Substitutions in a minibinder designed against a bacterial calcium-binding protein

The starting design was an 86-residue helical minibinder that lay across a tyrosine-rich surface of strands and loops on its target, a bacterial calcium-binding protein. All structures and binding outcomes described here came from a structure prediction model, not from experiment.

Target sequence: GYGGNDTLRGDAGADTVYGGDGNDSIDGGADNDYLYGEAGDDRLLGGSGNDTLYGGNGNDTLEGGAGNDYLVGNEGSDTYVFNSGWGQDSIYNYDTSTGRSDVIAFGDGIATDQLWFRRVNADLEVSVIGSTDKTTISNWYSGAAYHVDQFTTADGKRLLDTQVDSLVQAMASFSPPASGQSTLPQNYRDALESVIAANWK

Starting binder sequence: EKKINELKDLSPEDKAKLIKFGKEALKEENPEDYFHKHLDKIPAPLMRNIKKKVDEINGDPNLMTKYLEQAMEQIFEEAKKELEKE

In silico complex, binder last:
């Protein structure tokens, strides 16, 4: 690491890895790891295990991977990446930086009508219907500084933070789908399709 | 009964560093924000102990926030005690 885009990998076991200055790529690998991007636009991949990813300053990309991960983008325009099988993750996104554009990006195979939005106390919970995949965005309802600015899906749809509560309110009228159920009853779909289409653009 | 005392098992040097960090945070308009902006200042043994406790309870990552906040509260309490001696 001397200022270029370096690739760093943690040793076996629970490791702490620091990217330093520069735009770095850090892969935690297996086991429960601690990844600190620090300054620069970094890419952090937790891998398998219950990982802690801290982006630091700059425009960072954080992918927890499989396992139950703790993700902190901090300052700058950060992207949290979720691919199927991500497990149960938690995001702490307190960001007061000027011009921020924080994003939760869902990967291939995750469609807008498979995402379930639910308020749990002060937090926002987003889960995949028919899966145990879930992420909690801490303190969403405590202030806008805790929001991501948008959610995206791989097919190009976007949901703005200001449209989240339309989905939360509509979905609160129904019992949450049970884990392992991939098909919603027709009345759920009939009630929700227009709200989903109105807000995911 | 084990009250959560995250500072008990730290070396005297690590505990002193955390108390100094706590004093710095208490000077800020939002001490909790300062704490989270500087997670890299938390000694690795404390972070590992917090994560170990989370993993012992089914690895629920929402407990990371809870236990970090409890550690923060303990750090602030010790820092306040040190400031009262000045």
């Amino acid at each position: 690491g001397y200022g270029g885009n370096d690739t760093l990998r943690g040793d076996a076991g629970a490791d702490t890895v620091y990217g330093g200055d520069g735009n770095d790529s850090i892969d935690g690998g297996a086991d429960n790891d601690y990844l600190y991007g620090e300054a620069g636009d970094d890419r952090l991949l937790g891998g398998s295990g219950n990982d802690t990813l801290y982006g630091g300053n700059g425009n960072d990309t954080l992918e927890g991977g499989a396992g139950n991960d703790y993700l902190v983008g901090n300052e700058g325009s950060d992207t949290y990446v979720f691919n199927s099988g991500w497990g149960q993750d938690s995001i702490y996104n307190y960001d007061t930086s000027t011009g921020r554009s924080d994003v939760i990006a869902f990967g291939d195979g995750i469609a807008t009508d498979q995402l379930w939005f639910r308020r749990v106390n002060a937090d926002l919970e987003v889960s995949v219907i028919g899966s145990t995949d879930k992420t909690t965005i801490s303190n969403w309802y405590s202030g806008a500084a805790y929001h991501v600015d948008q959610f995206t899906t791989a097919d190009g749809k976007r949901l703005l933070d200001t449209q989240v509560d339309s989905l939360v309110q509509a979905m609160a009228s129904f019992s949450p789908p049970a884990s392992g159920q991939s098909t919603l009853p027709q009345n759920y779909r009939d009630a929700l399709e227009s709200v989903i289409a109105a807000n995911w653009k | 009964e084990k009250k959560i005392n995250e500072l008990k098992d730290l070396s005297p040097e690590d505990k002193a560093k955390l108390i100094k960090f706590g004093k710095e945070a208490l000077k800020e308009e939002n001490p909790e924000d300062y704490f989270h902006k500087h997670l890299d200042k938390i000694p690795a043994p404390l972070m590992r102990n917090i994560k170990k406790k989370v993993d012992e309870i089914n690895g629920d990552p929402n407990l990371m926030t809870k236990y970090l906040e409890q550690a923060m509260e303990q750090i602030f309490e010790e820092a306040k005690k040190e400031l009262e001696k000045e």

Three binder helices formed the interface. In helix 2, Asp33, His36, Leu39 and Asp40 rested on target Tyr94, Tyr92, Tyr54 and Tyr36, respectively, and Lys37 formed a salt bridge with target Glu75. In helix 3, Met47, Arg48 and Lys51 gathered around target Tyr34, while Asp55 hydrogen-bonded to target Asn32 and Asn50. Helix 4 began with Pro61 beside target Gln88 and continued over target Tyr70. Each trial altered the binder and was compared with the baseline, the best design up to that point.

Trial 1 combined E32L, L39M and N58K, and predicted binding was greatly reduced. Leu39 had rested on target Tyr54, whereas Glu32 and Asn58 only grazed target Tyr92 and Asn68. The model could not place the variant reliably, leaving no new contacts to show which substitution mattered.

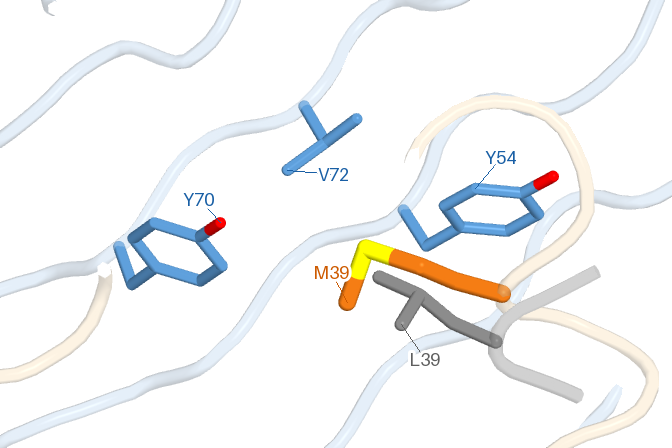
L39M is shown with target Tyr54, Tyr70 and Val72, with the old side chain in gray, the new one in orange and target residues in blue. The close-ups each come from a single predicted structure, whose polar contacts are dashed; the discussion ignores those that don't recur across predictions.

Trial 2, K37R with L68F, was computed to be strongly unfavorable. Lys37 had paired with target Glu75, and binder Leu68 had lain against target Tyr70. The substitutions preserved charge and hydrophobicity but enlarged both side chains, so crowding may explain why no dependable complex emerged.

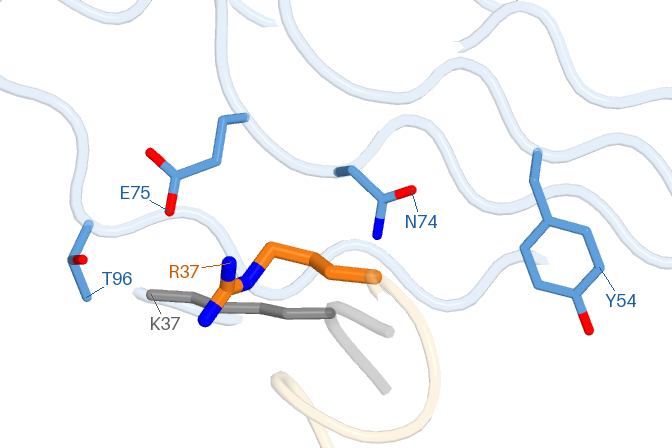
K37R is shown with target Tyr54, Asn74, Glu75 and Thr96.

With N30E and P61K in trial 3, the design was much less likely to bind, by the model. Asn30 had no consistent partner, but Pro61 had nestled among target Asn68, Asp69, Gln88, Asp89 and Ser90. A long lysine may not have fitted there despite the nearby acidic groups, although the variant's placement was too uncertain to tell.

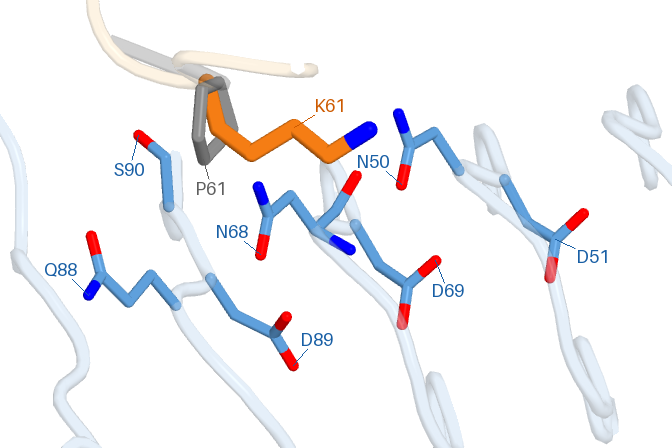
P61K, laid onto the earlier design's pose, is shown with target Asn68, Asp69, Gln88, Asp89 and Ser90.

Trial 4 introduced K37Q and T65I, which reduced predicted binding. Glutamine lacks the charge for the salt bridge to target Glu75, and isoleucine lacks the hydroxyl with which Thr65 had bonded to target Tyr70. Either loss could have contributed, and no clear binding mode was found.

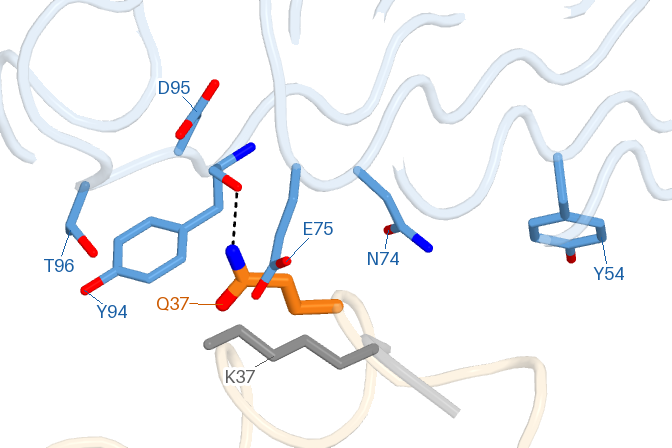
K37Q is shown with target Tyr54, Asn74, Glu75 and Tyr94.

In trial 5, H36Y and K51F sharply reduced predicted binding. His36 had leaned on target Tyr92, while Lys51 had run along target Tyr34 and bonded to the backbone of target Asn50. Phenylalanine cannot donate that hydrogen bond, a plausible cost, but the effect of the larger ring at position 36 could not be separated, and the complex was poorly defined.

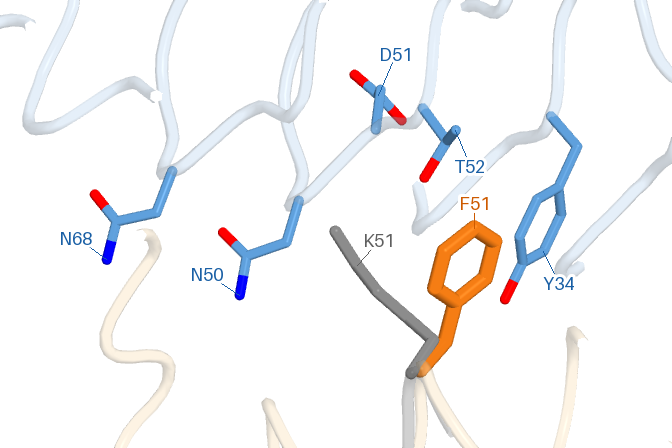
K51F, laid onto the earlier design's pose, is shown with target Tyr34, Asn50, Asp51 and Asn68.

The pairing of P61A and N62Y in trial 6 was computed to be unfavorable. Alanine offered less surface than proline to the patch around target Gln88, and tyrosine replaced a compact asparagine that had bonded to target Ser90 and touched Thr136. The ring may have been too bulky, though the model gave no trustworthy arrangement to inspect.

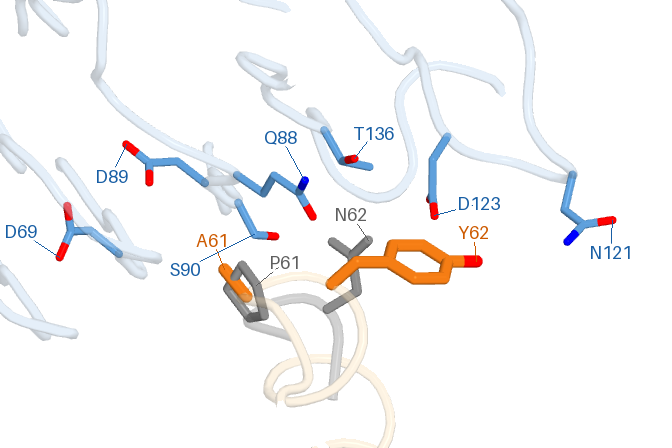
P61A and N62Y are shown with target Asp69, Gln88, Ser90 and Thr136.

Trial 7 brought K51R and T65Y, and predicted binding improved. Arg51 kept the lysine's packing against target Tyr34 and Asn50, but bonded to the backbone of target Asp51 and Asn68 instead of Asn50. Its guanidinium group can donate hydrogen bonds in several directions, which suits exposed backbone carbonyls. Tyr65 gave up the threonine's bond to target Tyr70 and reached farther, lying against target Tyr92 and bonding to Asn139. Binder Asn62 also gained a bond to target Thr136. Either substitution may have helped, and both entered the baseline.

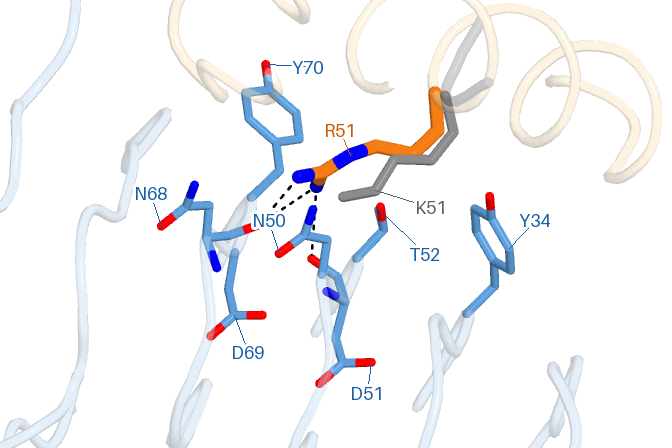
K51R is shown with target Tyr34, Asn50, Asp51 and Asn68.

Trial 8 combined R51E, Y65W and L68I, leaving the design far less likely to bind, by the model. Glutamate put a negative charge where arginine had donated bonds to the target backbone. Tryptophan lacked the hydroxyl suited to target Asn139, and isoleucine changed the shape facing target Tyr70. The charge reversal seemed the most disruptive, but no reliable complex was available to check this.

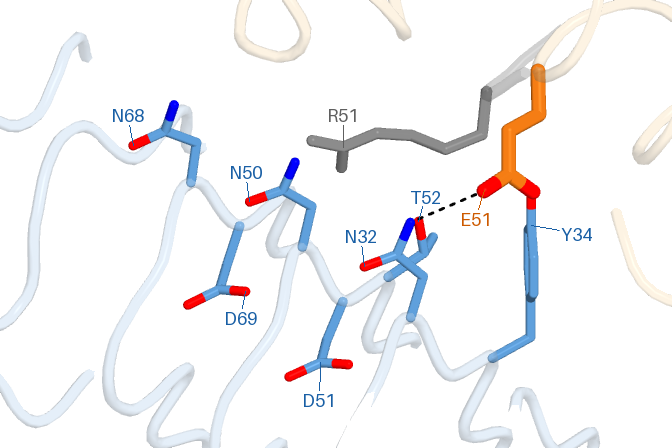
R51E is shown with target Tyr34, Asn50, Asp51 and Asn68.

After D60N and P61G in trial 9, predicted binding was essentially unchanged. Asp60 had lacked a regular partner, whereas Asn60 touched and bonded to target Gln88. Gly61 exchanged the proline's broad packing for a backbone-to-backbone hydrogen bond with the same glutamine. Elsewhere, binder His36 gained a bond to target Tyr70, but binder Asn62 lost its bonds to target Ser90 and Thr136. Gains and losses apparently balanced, and the baseline was retained.

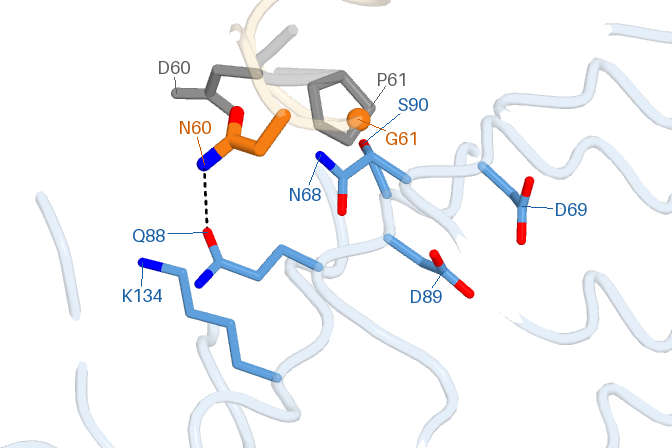
P61G and D60N are shown with target Asn68, Gln88, Ser90 and Lys134.

R51M and Y65V, in trial 10, were computed to be highly unfavorable. Methionine could not replace the arginine's bonds to the target backbone, and valine was probably too short to reach target Tyr92 and could not bond to Asn139. The model settled on no convincing complex, suggesting that hydrophobic surface alone was insufficient in at least one of these positions.

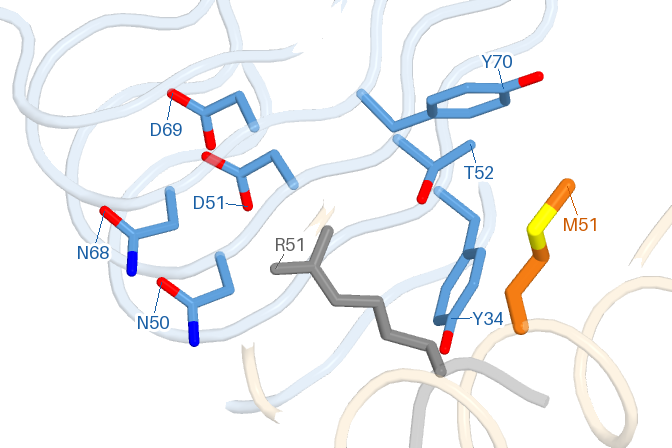
R51M is shown with target Tyr34, Asn50, Asp51 and Asn68.

Trial 11 made the substitutions G59N, P61G and M64S, and predicted binding fell steeply. The backbone of Gly59 had bonded to target Asn68, and Met64 had covered part of target Tyr70. The variant could not be positioned with confidence. Because P61G had been tolerated in trial 9, a less flexible loop at position 59 or lost packing at position 64 was the likelier cause.

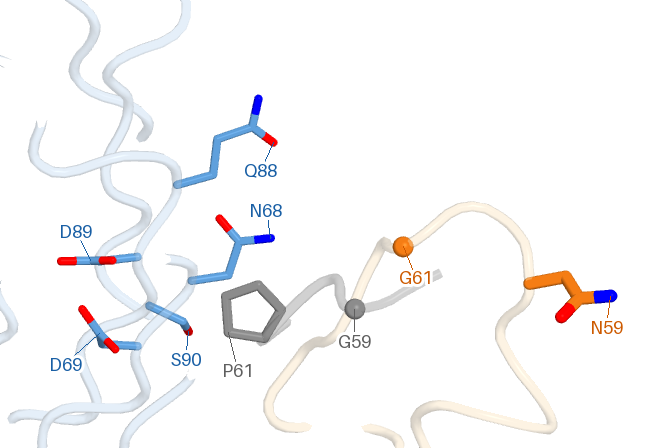
P61G and G59N, laid onto the earlier design's pose, are shown with target Asn68, Asp69, Gln88 and Ser90.

For L39E and N62V in trial 12, predicted binding was greatly reduced. Glutamate brought a charge to the leucine's site against target Tyr54, and valine removed the amide that had bonded to target Ser90 and Thr136. Each plausibly mismatched its surroundings, although the resulting placement was unreliable.

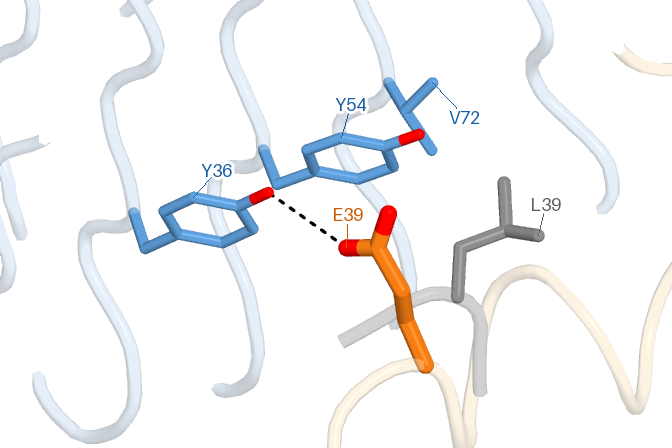
L39E is shown with target Tyr36, Tyr54 and Val72.

Trial 13 paired L39F with R51K and was computed to be strongly unfavorable. No well-defined complex was obtained. Lysine had served at position 51 in the starting design, so a rigid phenylalanine crowding target Tyr54 was a reasonable suspect, though losing the arginine's bonds to the target backbone may also have mattered.

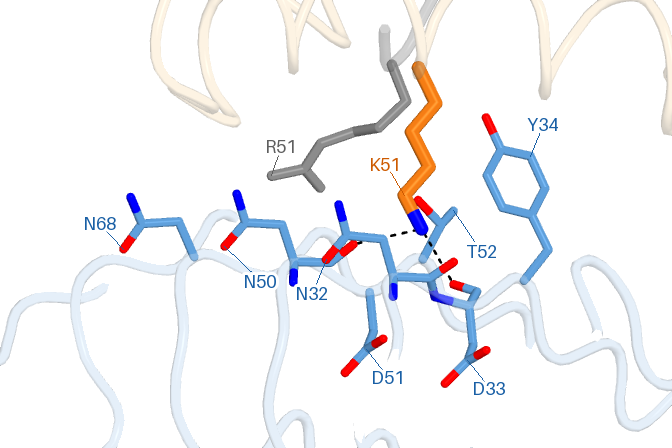
R51K is shown with target Tyr34, Asn50, Asp51 and Asn68.

With A44F and M64Y, the trial 14 design was much less likely to bind, by the model. Ala44 had only brushed target Thr16, and Met64 had lain on target Tyr70. Either new ring may have needed more room than the interface allowed, but the modelled complex was too doubtful to show this.

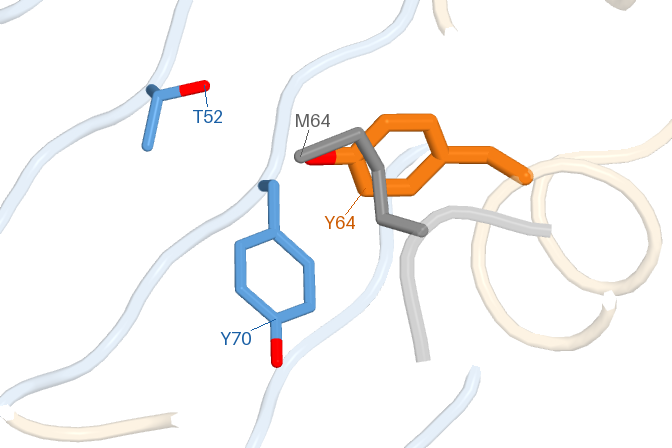
M64Y is shown with target Thr52 and Tyr70.

Trial 15 combined D33N, R48K and P61G, and predicted binding improved. Asn33 stayed on target Tyr94 while removing a negative charge near an acidic target. Lys48 remained against target Tyr34 but lost the arginine's bond to target Thr16. Gly61 again bonded to the backbone of target Gln88, probably helped by its small size and by a backbone NH that proline lacks. Binder His36 and Arg51 gained bonds to target Tyr70 and the Asn50 backbone, respectively, while binder Asn62 lost its hydrogen bonds. No single substitution could be credited, and all three joined the baseline.

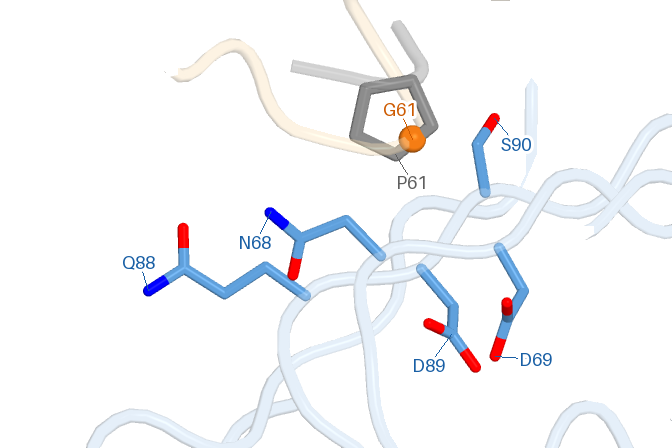
P61G is shown with target Asn68, Asp69, Gln88, Asp89 and Ser90.

In trial 16, E6L with L39M was computed to be favorable. Position 6 made no lasting target contact before or after. Leu39 had by then been touching target Tyr54 and Val72, and the longer, flexible Met39 kept both while extending to target Tyr70. Binder Asp40 also came against target Glu38. The wider packing may explain the gain, but E6L was not tested separately, and L39M had fared poorly with other partners on the earlier baseline in trial 1. Both substitutions were carried forward.

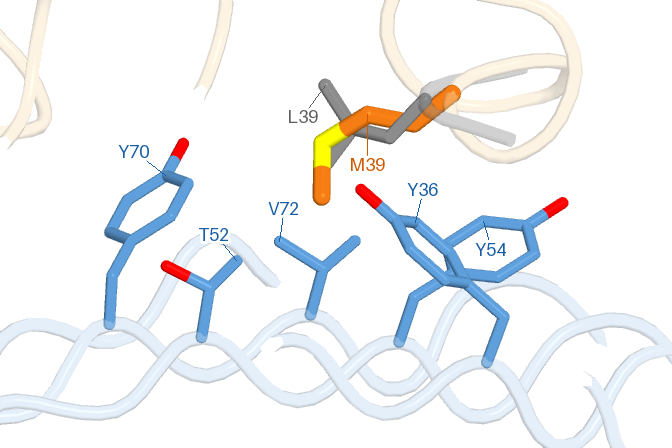
L39M is shown with target Tyr54, Tyr70 and Val72.

Trial 17 introduced I50V, D55E and D60N, which greatly reduced predicted binding. Binder position 50 remained out of steady contact with the target. Asp55 had bonded to target Asn32 and Asn50, but the longer Glu55 merely grazed Asn32. Asp60 had formed a salt bridge with target Lys134 in this baseline, whereas neutral Asn60 rested on target Asn68. Binder Met39 also lost touch with target Tyr70 and Val72, suggesting a wider loosening.

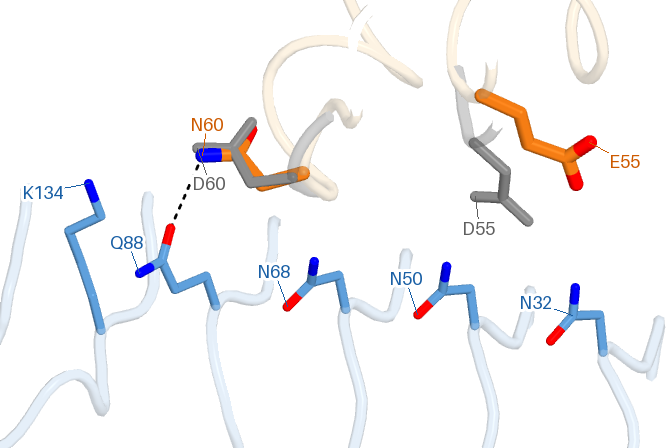
D60N and D55E are shown with target Asn32, Asn50, Asn68 and Lys134.

Trial 18 applied D55E and D60N alone, and the design was far less likely to bind, by the model. I50V was therefore not needed for the decline. Glu55 kept the bonds to target Asn32 and Asn50, and Asn60 bonded to target Gln88, but the salt bridge was again absent. Binder Met39 lost target Val72, and binder Arg51 lost its bond to the target Asn50 backbone. Since D60N had been tolerated in trial 9, when there was no salt bridge to lose, either that loss or the extra length of Glu55 could have been responsible.

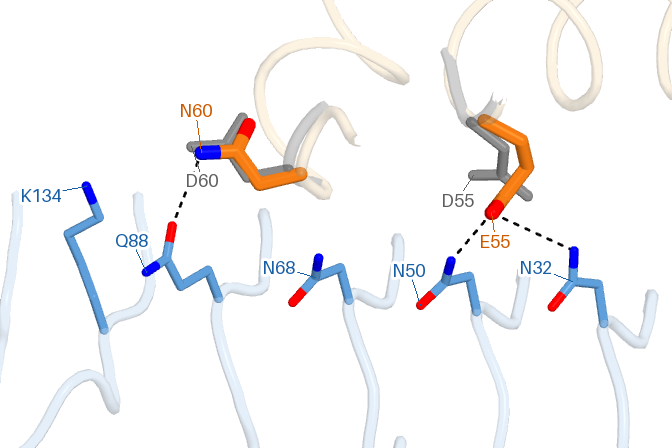
D60N and D55E are shown with target Asn32, Asn50, Gln88 and Lys134.

The best design overall came from trial 16 and carried E6L, D33N, L39M, R48K, K51R, P61G and T65Y. Its predicted binding was greatly improved over the start, and its interface was modelled with confidence.

Final binder sequence: EKKINLLKDLSPEDKAKLIKFGKEALKEENPENYFHKHMDKIPAPLMKNIRKKVDEINGDGNLMYKYLEQAMEQIFEEAKKELEKE

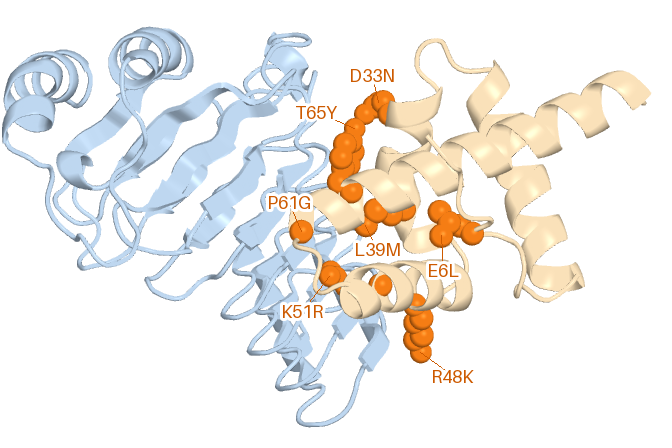
The final complex is shown with the target in pale blue, the binder in pale orange and side chains that differ from the start as orange spheres.

Overall, the predictions favored a binder that covered the target's tyrosines and hydrogen-bonded to the polar groups around them. Packing came from a flexible, nonpolar methionine at binder position 39 against target Tyr54, Tyr70 and Val72, from Met64 and Leu68 on target Tyr70, and from Met47 and Lys48 on target Tyr34. Binder His36 and Tyr65 combined rings with polar groups, both lying on target Tyr92 while bonding to Tyr70 and Asn139, respectively. Position 51 was best served by arginine, a donor to the target backbone, and position 55 by a short aspartate beside target Asn32 and Asn50. Binder Lys37 and Asp60 complemented target Glu75 and Lys134, and glycines at 59 and 61 let the binder backbone bond to target Asn68 and Gln88.

The predictions disfavored variants with new aromatic rings at binder positions 39, 44, 62, 64 or 68, nonpolar or acidic residues at 51, nonpolar replacements at 65, glutamate at 39 or 55, or disturbed salt bridges. Because substitutions were always made in groups, these preferences were inferences about combinations rather than established effects of single residues.